# A nanobody interface on a tautomerase-domain protein

A protein surface that mixes charged side chains, exposed backbone and small nonpolar groups poses an awkward chemical problem. A binder must displace water from it, compensate the polar groups it covers, and fit closely against the rest. The site considered here is such a surface, formed by helices and adjoining loops of a 4-oxalocrotonate tautomerase domain-containing protein from a Clostridiaceae bacterium. The sequence shown may be only one domain of that protein.

Target: MPVITIKSKDSERKPELQKFAEEISIKTGIAVSRIQVIAEYYSAEDFFTNNVHAIISISISEKNDKNTIQELMQACASIAAKHFSVEENQIAVTAYPVGTGYLFVNNHFI

The binder is a nanobody (VHH) of 124 residues.

Starting design: DVQLVESGGGLVHPGGSLRLSCAASGRTSSIYRTGWFRQAPGKDREFVAAINRDGEFIYYADSVQGRFTISRDNDKNSVYLQMNSLKPEDTAVYYCAAQTVMGNTAPPDDYDYWGRGTQVTVSS

Computed backbone of the complex, before any changes:
Amino acid sequence: MPVITIKSKDSERKPELQKFAEEISIKTGIAVSRIQVIAEYYSAEDFFTNNVHAIISISISEKNDKNTIQELMQACASIAAKHFSVEENQIAVTAYPVGTGYLFVNNHFI
Amino acid sequence: DVQLVESGGGLVHPGGSLRLSCAASGRTSSIYRTGWFRQAPGKDREFVAAINRDGEFIYYADSVQGRFTISRDNDKNSVYLQMNSLKPEDTAVYYCAAQTVMGNTAPPDDYDYWGRGTQVTVSS
């Protein structure tokens, strides 16, 4: 269950989160019901970057190898760039592998 | 469901070349990744190469890097493995496999659909 957090300045151009999740699902085959997307909007004085429009953080199980996680990171950058109408190199993505047993969902540790 | 059929196996001398084909049918639009695996007698099935649906991500086992090339033709729903500079160690049954959900590249357990295999023999 990936959790995707999209961080950007508060502006007119905001991603449609359900559509973002659906596009990730189509690209990756991951069921949309297993994708969580959160948007965090910052005032201009609380968001400083050089040529980066949005910063995406991905929390994802460590059961996924580096290649799999990097494929998801690139899909997120590509899809976010489309939502913001920017170039892919203006989206930065970090991933945080979650250890087995440290995700609690549907009353289960996974 | 997805069906996979391998072809192109055969007998070749060391240093020779073969081109394997994997033809997909059924729900081919649901395929995320296609991979090649091989199994020599008495050994476990091992990863050889993989390519994703859009061709953006290509992976090779260390033992074949630089000698094998994976490619795809989406119009023909086919994935190819060009095998050059073949060695006796490459002798195995080669299997085509597919994932419909993004998963790990190398573990066979991450692949949901499998072909029946094609024999490749590299011998003098």

All structures and binding outcomes here are predictions, with no affinity measurements behind them. Residues are numbered sequentially along each chain, not by an antibody scheme. Each step applies edits to the baseline, the best design so far, and is judged against it.

At the outset, the target's Glu71 meets Tyr32 and Arg33 of the binder's CDR1 loop, Phe57 and Tyr59 of CDR2, and Met102 of CDR3. The target's Lys27 forms salt bridges with the binder's Asp54 and Glu56. CDR3 also lies along the target's Thr28, Gly29, Ile30 and Thr68, and reaches the loop from Lys63 to Asp65.

## The side chains around target Lys27 and Glu71

Step 1 introduces D54S and Y59S, and the variant comes out far behind in the prediction. In the baseline, Asp54 pairs with the target's Lys27, while Tyr59 rests against target Asn67 and Glu71 and hydrogen-bonds to the latter. Serine has neither the charge of one nor the reach of the other. No reliable binding orientation emerges, so new contacts cannot be assigned.

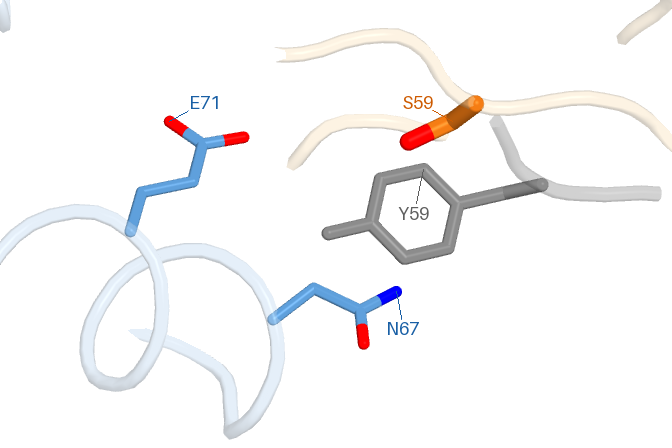
Y59S beside target Asn67 and Glu71, with the old side chain in gray, the new one in orange and target residues in blue. The close-ups each come from a single predicted structure, whose polar contacts are dashed; the description keeps to bonds found in a majority of the models.

Step 2 combines E56D with F57V, and the modelled interaction gets much weaker. Glu56 forms a salt bridge with target Lys27, whereas the shorter aspartate holds no persistent contact here. Phe57 covers target Glu71 and Gln74, but valine reaches only Glu71. Both edits shorten a CDR2 side chain, and either loss could account for the result.

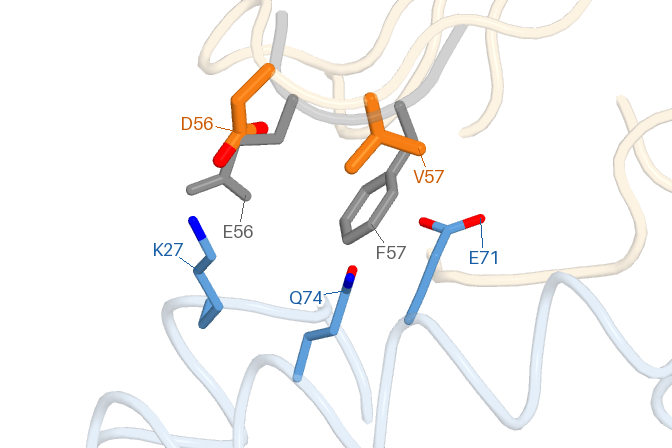
F57V and E56D with target Lys27, Glu71 and Gln74.

In step 3, Y32F and R33K are predicted to be strongly deleterious. Tyr32 lies against target Lys27, Thr28 and Glu71, and both it and Arg33 make polar bonds to Glu71. Phenylalanine lacks the hydroxyl, and lysine keeps the charge without the flat guanidinium group that suits a carboxylate. The variant cannot be placed with confidence, which suggests that even conservative edits matter here.

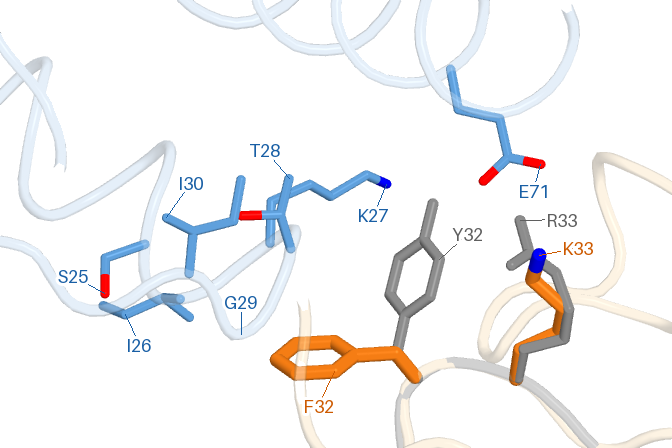
Y32F and R33K, overlaid on the baseline pose, near target Lys27, Thr28 and Glu71.

## CDR3 and the neighboring Glu71 contacts

Step 4 pairs E56D with M102F, and the predicted effect is negative. Asp56 keeps the salt bridge to target Lys27 this time, so aspartate can reach it. Met102 fits among target Thr28, Thr68, Glu71 and Leu72, with a backbone-to-backbone hydrogen bond to Thr28. Phenylalanine loses that bond and lies instead against Gly29, Ile30 and Thr68.

The disturbance extends to other binder residues. Tyr32 gains contact with target Gly29 but loses its packing on Lys27 and its hydrogen bond to Glu71, while Arg53 releases the Lys27 backbone. A rigid ring may be unable to follow methionine's path, shifting the binder as a result.

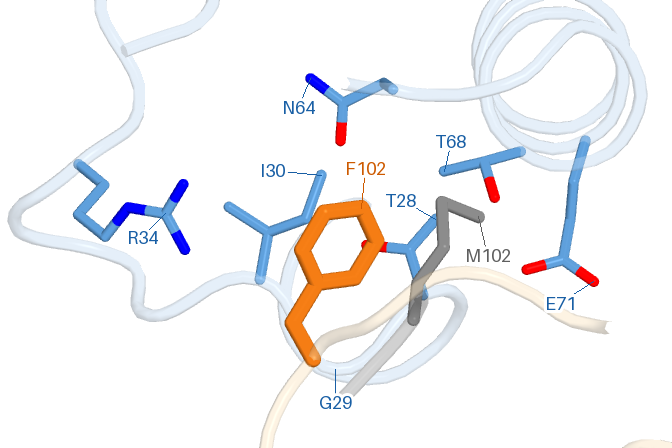
M102F among target Thr28, Gly29, Ile30, Thr68 and Glu71.

With R33Y and Y59L, step 5 falls far behind in the prediction. The baseline offers target Glu71 a positive charge at binder position 33 and a hydroxyl at 59. The edits remove both, and the model finds no dependable arrangement. The new tyrosine could donate a hydrogen bond but cannot replace a salt bridge.

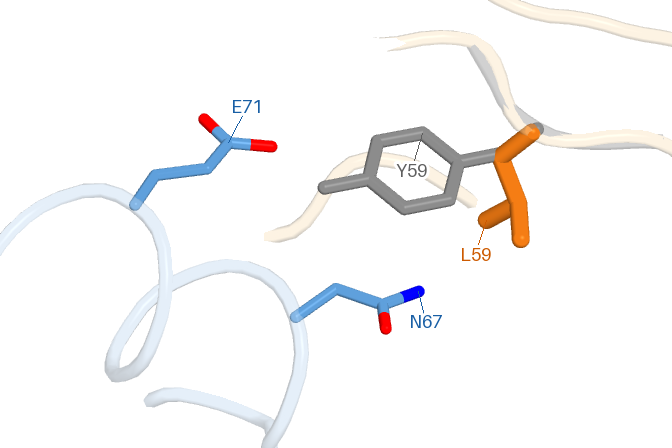
Y59L, overlaid on the baseline pose, beside target Asn67 and Glu71.

Step 6 makes Y59E and G103D, and the modelled interaction weakens sharply. Glutamate would put a negative charge where Tyr59 bonds to the target's acidic Glu71. Gly103 hydrogen-bonds to target Thr68 through its backbone, a close approach that an added side chain might obstruct. Both explanations are inferences, since the variant's position is unresolved.

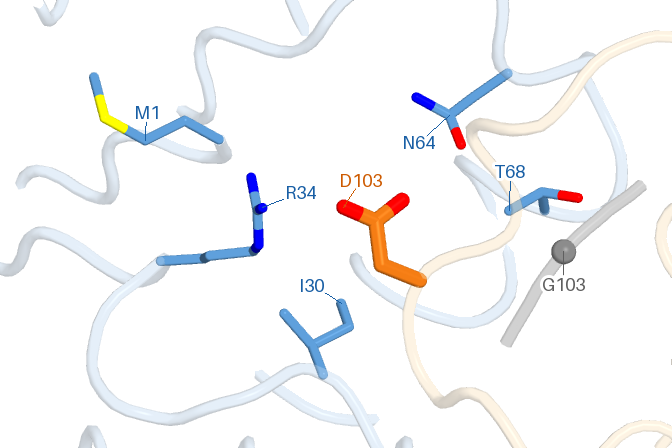
G103D, overlaid on the baseline pose, near target Ile30, Asn64 and Thr68.

For E56D and M102L in step 7, the predicted effect is strongly negative. No credible complex remains to show either the bridge to target Lys27 or the packing around Leu72. Since step 4 also carries E56D, leucine fares worse than phenylalanine at binder position 102 in that background. Hydrophobicity alone seems insufficient, and methionine's long, flexible, unbranched shape may be what fits.

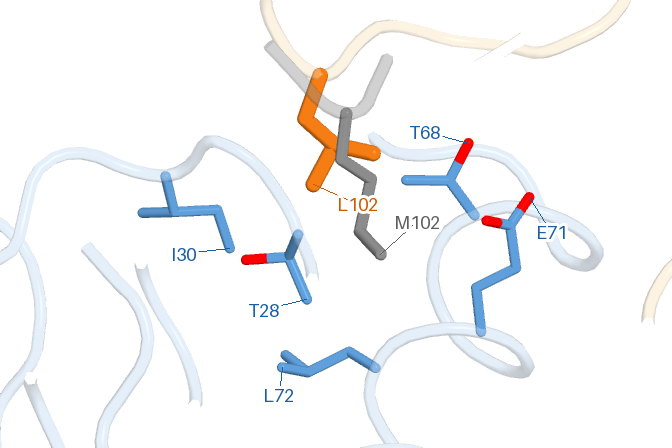
M102L with target Thr28, Thr68, Glu71 and Leu72.

Step 8 tests Y59K and N104Y, a pair predicted to be highly deleterious. Asn104 hydrogen-bonds to the backbone of target Lys63 and Asp65 and to Thr68, while lying against Asn64 and Asp65. Tyrosine is probably too large to reproduce this compact network. Lysine at binder position 59 could in principle pair with target Glu71, but the model yields no trustworthy geometry to support that.

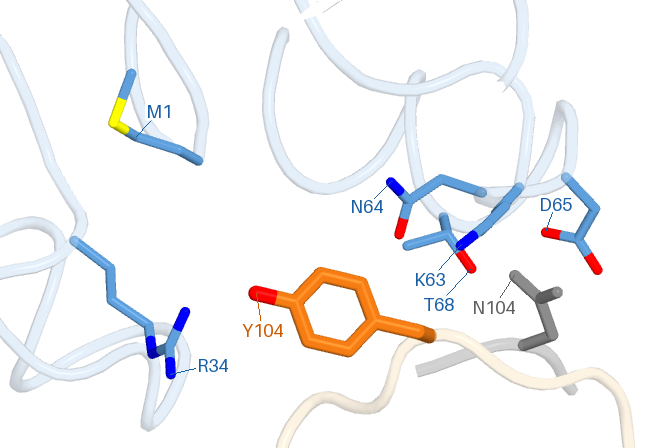
N104Y, overlaid on the baseline pose, near target Lys63, Asn64, Asp65 and Thr68.

R33L and Y59N leave step 9 far behind in the prediction. Leucine cannot continue Arg33's salt bridge to target Glu71, and asparagine, though polar, is much shorter than the tyrosine it replaces. As in step 5, Glu71 is deprived of its partners at these positions and the binder's orientation becomes uncertain.

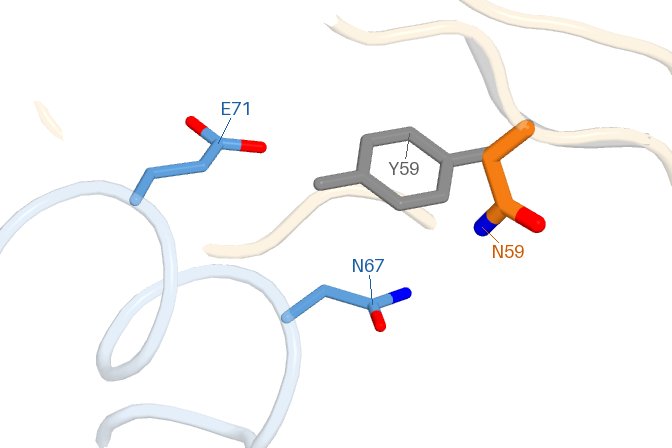
Y59N, overlaid on the baseline pose, beside target Asn67 and Glu71.

Step 10 brings D54E together with M102N, and the modelled interaction is much weaker. Glutamate preserves the charge facing target Lys27 but lengthens the side chain. Asparagine puts a short polar group where methionine touches target Thr28 and Leu72. That looks the larger chemical mismatch, although the edits cannot be separated and no firm structure results.

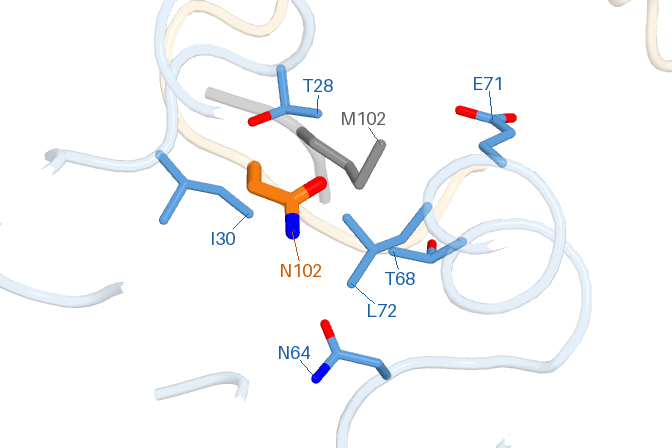
M102N, overlaid on the baseline pose, among target Thr28, Thr68, Glu71 and Leu72.

In step 11, R33I and N104K have a large negative predicted effect. Isoleucine removes the charge that meets target Glu71, and lysine replaces the amide that bonds to the target's loop backbone. The nearby target Asp65 might seem to invite a positive charge, yet no well-defined complex forms in the model. The starting design is still the baseline.

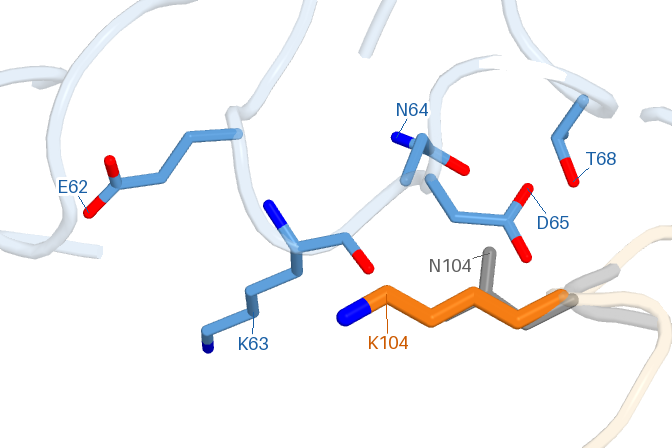
N104K, overlaid on the baseline pose, near target Lys63, Asn64, Asp65 and Thr68.

## The rim of the interface and its polar network

Step 12 introduces R53M and T105S, and the variant comes out ahead in the prediction. Arg53 hydrogen-bonds to the backbone of target Ile26 and Lys27, whereas methionine makes no lasting contact. Thr105 grazes target Asp65 and Asn67, and serine grazes only Asp65. These contacts do not explain the gain, though they show that Arg53's bonds are dispensable in this variant. Both edits enter the baseline.

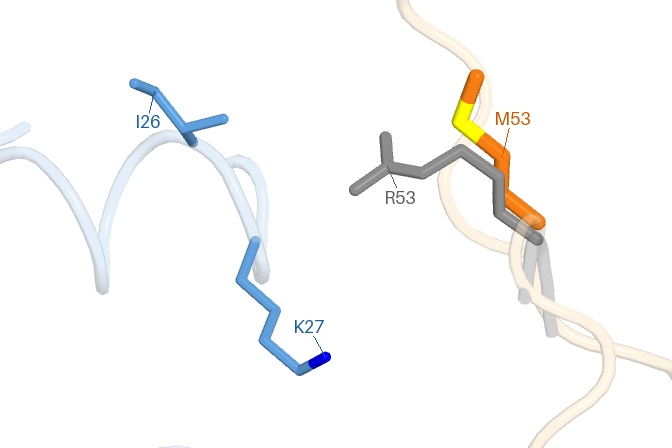
R53M beside target Ile26 and Lys27.

Step 13 applies R33N and Y59F, and the modelled interaction gets far weaker. Asparagine is too short and uncharged to mimic Arg33 at target Glu71, while phenylalanine retains Tyr59's ring without its hydroxyl. The binder has no reliable placement, suggesting that ring packing cannot make up for losing both polar bonds.

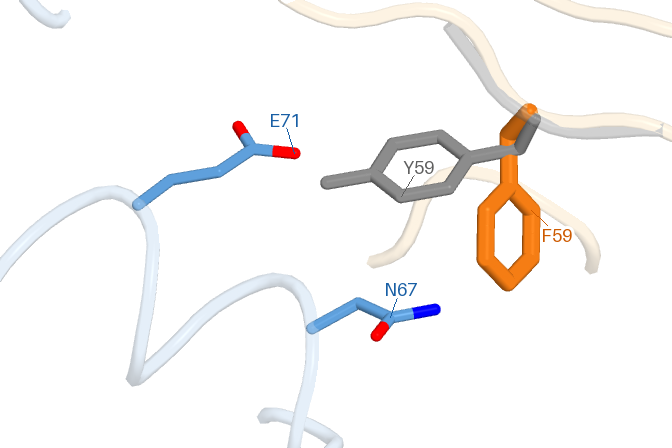
Y59F, overlaid on the baseline pose, beside target Asn67 and Glu71.

The edits of step 14, R33P and F57I, are predicted to be severely deleterious. Proline removes the salt bridge to target Glu71 and may also distort CDR1. Isoleucine offers a smaller, branched surface where Phe57 spans target Glu71 and Gln74. The model again fails to settle on an orientation.

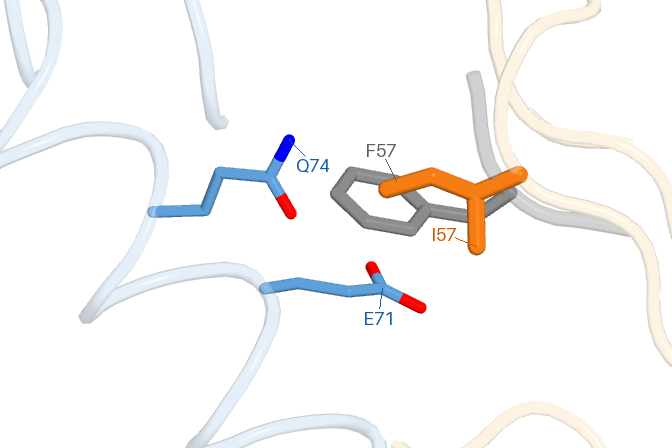
F57I, overlaid on the baseline pose, beside target Glu71 and Gln74.

Step 15 combines M53R with T100I, and the modelled interaction gets stronger. The restored Arg53 regains its hydrogen bonds to the backbone of target Ile26 and Lys27. Ile100, like the threonine before it, only brushes target Thr28 and Gly29. The recovered bonds may help, or isoleucine may influence the shape of CDR3, but neither edit is tested alone. Both are carried forward, along with Ser105.

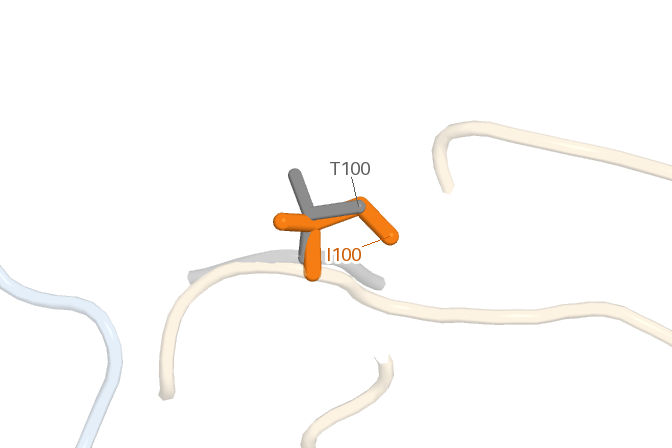
T100I, with no target residue close enough to be drawn.

With R53E and N104K in step 16, the predicted effect is heavily negative. Glutamate cannot donate hydrogen bonds to the target backbone as Arg53 does, and it adds another acid beside the binder's Asp54 and Glu56. Lysine replaces an Asn104 that in this baseline bonds to the backbone of target Lys63 and Asp65, and to Thr68 through both side chain and backbone. As with N104K in step 11, no convincing complex is obtained.

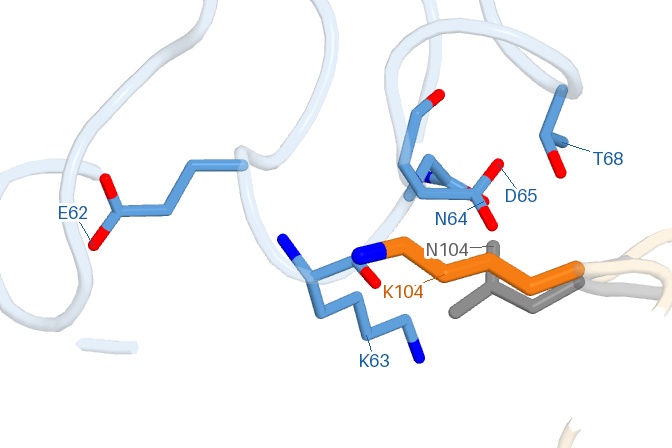
N104K, overlaid on the baseline pose, near target Lys63, Asp65 and Thr68.

Step 17 makes D54Y and Y59F, and the variant comes out behind in the prediction. Tyr54 trades the salt bridge with target Lys27 for packing against that residue and a hydrogen bond to its backbone. Phe59 still rests on target Asn67 and Glu71 but loses the hydrogen bond. The milder outcome than in step 13 hints that losing Arg33 costs more than losing this hydroxyl, although the other edit and the baseline also differ.

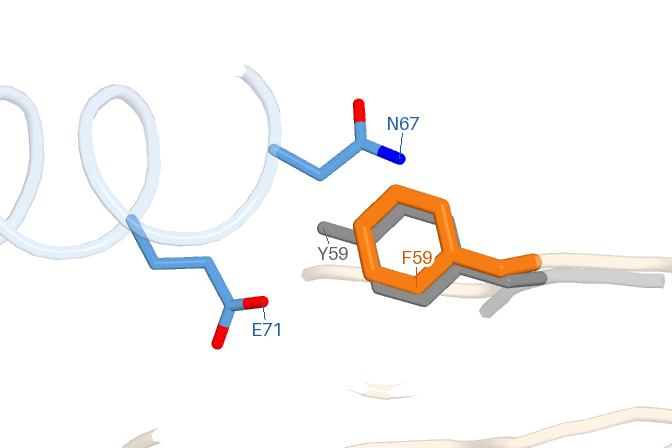
Y59F beside target Asn67 and Glu71.

## The interface as a whole

The best design is that of step 15, which comes out far ahead of the start in the prediction.

Final design: DVQLVESGGGLVHPGGSLRLSCAASGRTSSIYRTGWFRQAPGKDREFVAAINRDGEFIYYADSVQGRFTISRDNDKNSVYLQMNSLKPEDTAVYYCAAQIVMGNSAPPDDYDYWGRGTQVTVSS

It differs from the start only by T100I and T105S, so the predicted gain belongs to this pair, in unknown proportions. Its confidently modelled interface is nearly the original one, except that Asn104 no longer lies against target Asn64 and adds a backbone hydrogen bond to Thr68. Both edited residues are peripheral, so an indirect effect on CDR3 is plausible but unproven.

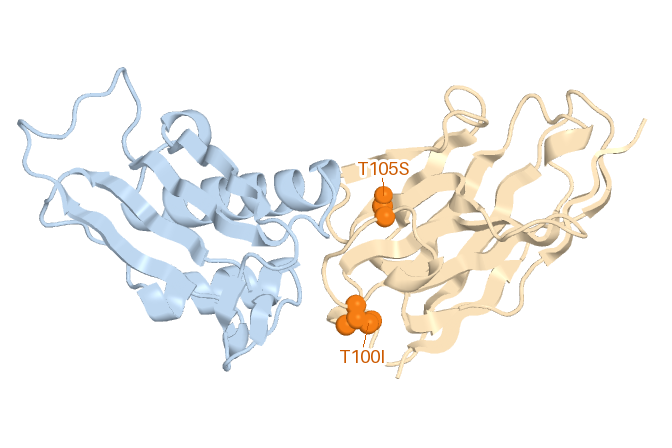
The final complex, with the target in pale blue, the binder in pale orange and the side chains changed by T100I and T105S as orange spheres.

Because every step pairs two edits, the preferences at individual positions remain inferences. Around target Glu71, the predictions favor arginine at binder position 33, tyrosines at 32 and 59, and phenylalanine at 57, which together supply charge, hydrogen bonds and aromatic cover. Around target Lys27, they favor the acidic Asp54 and Glu56, with Arg53 a compatible but replaceable partner for the backbone. In CDR3, they favor a flexible nonpolar methionine at 102, glycine at 103 and a compact amide at 104, with Val101 left in place against target Gly29 and Ile30.

The predictions disfavor removing Arg33, shrinking the aromatic residues, placing an acid near target Glu71, and substituting rigid, branched or polar side chains at 102 or large ones at 104. They favor keeping this core intact and varying its edges, where isoleucine at 100 and serine at 105 give the best modelled result.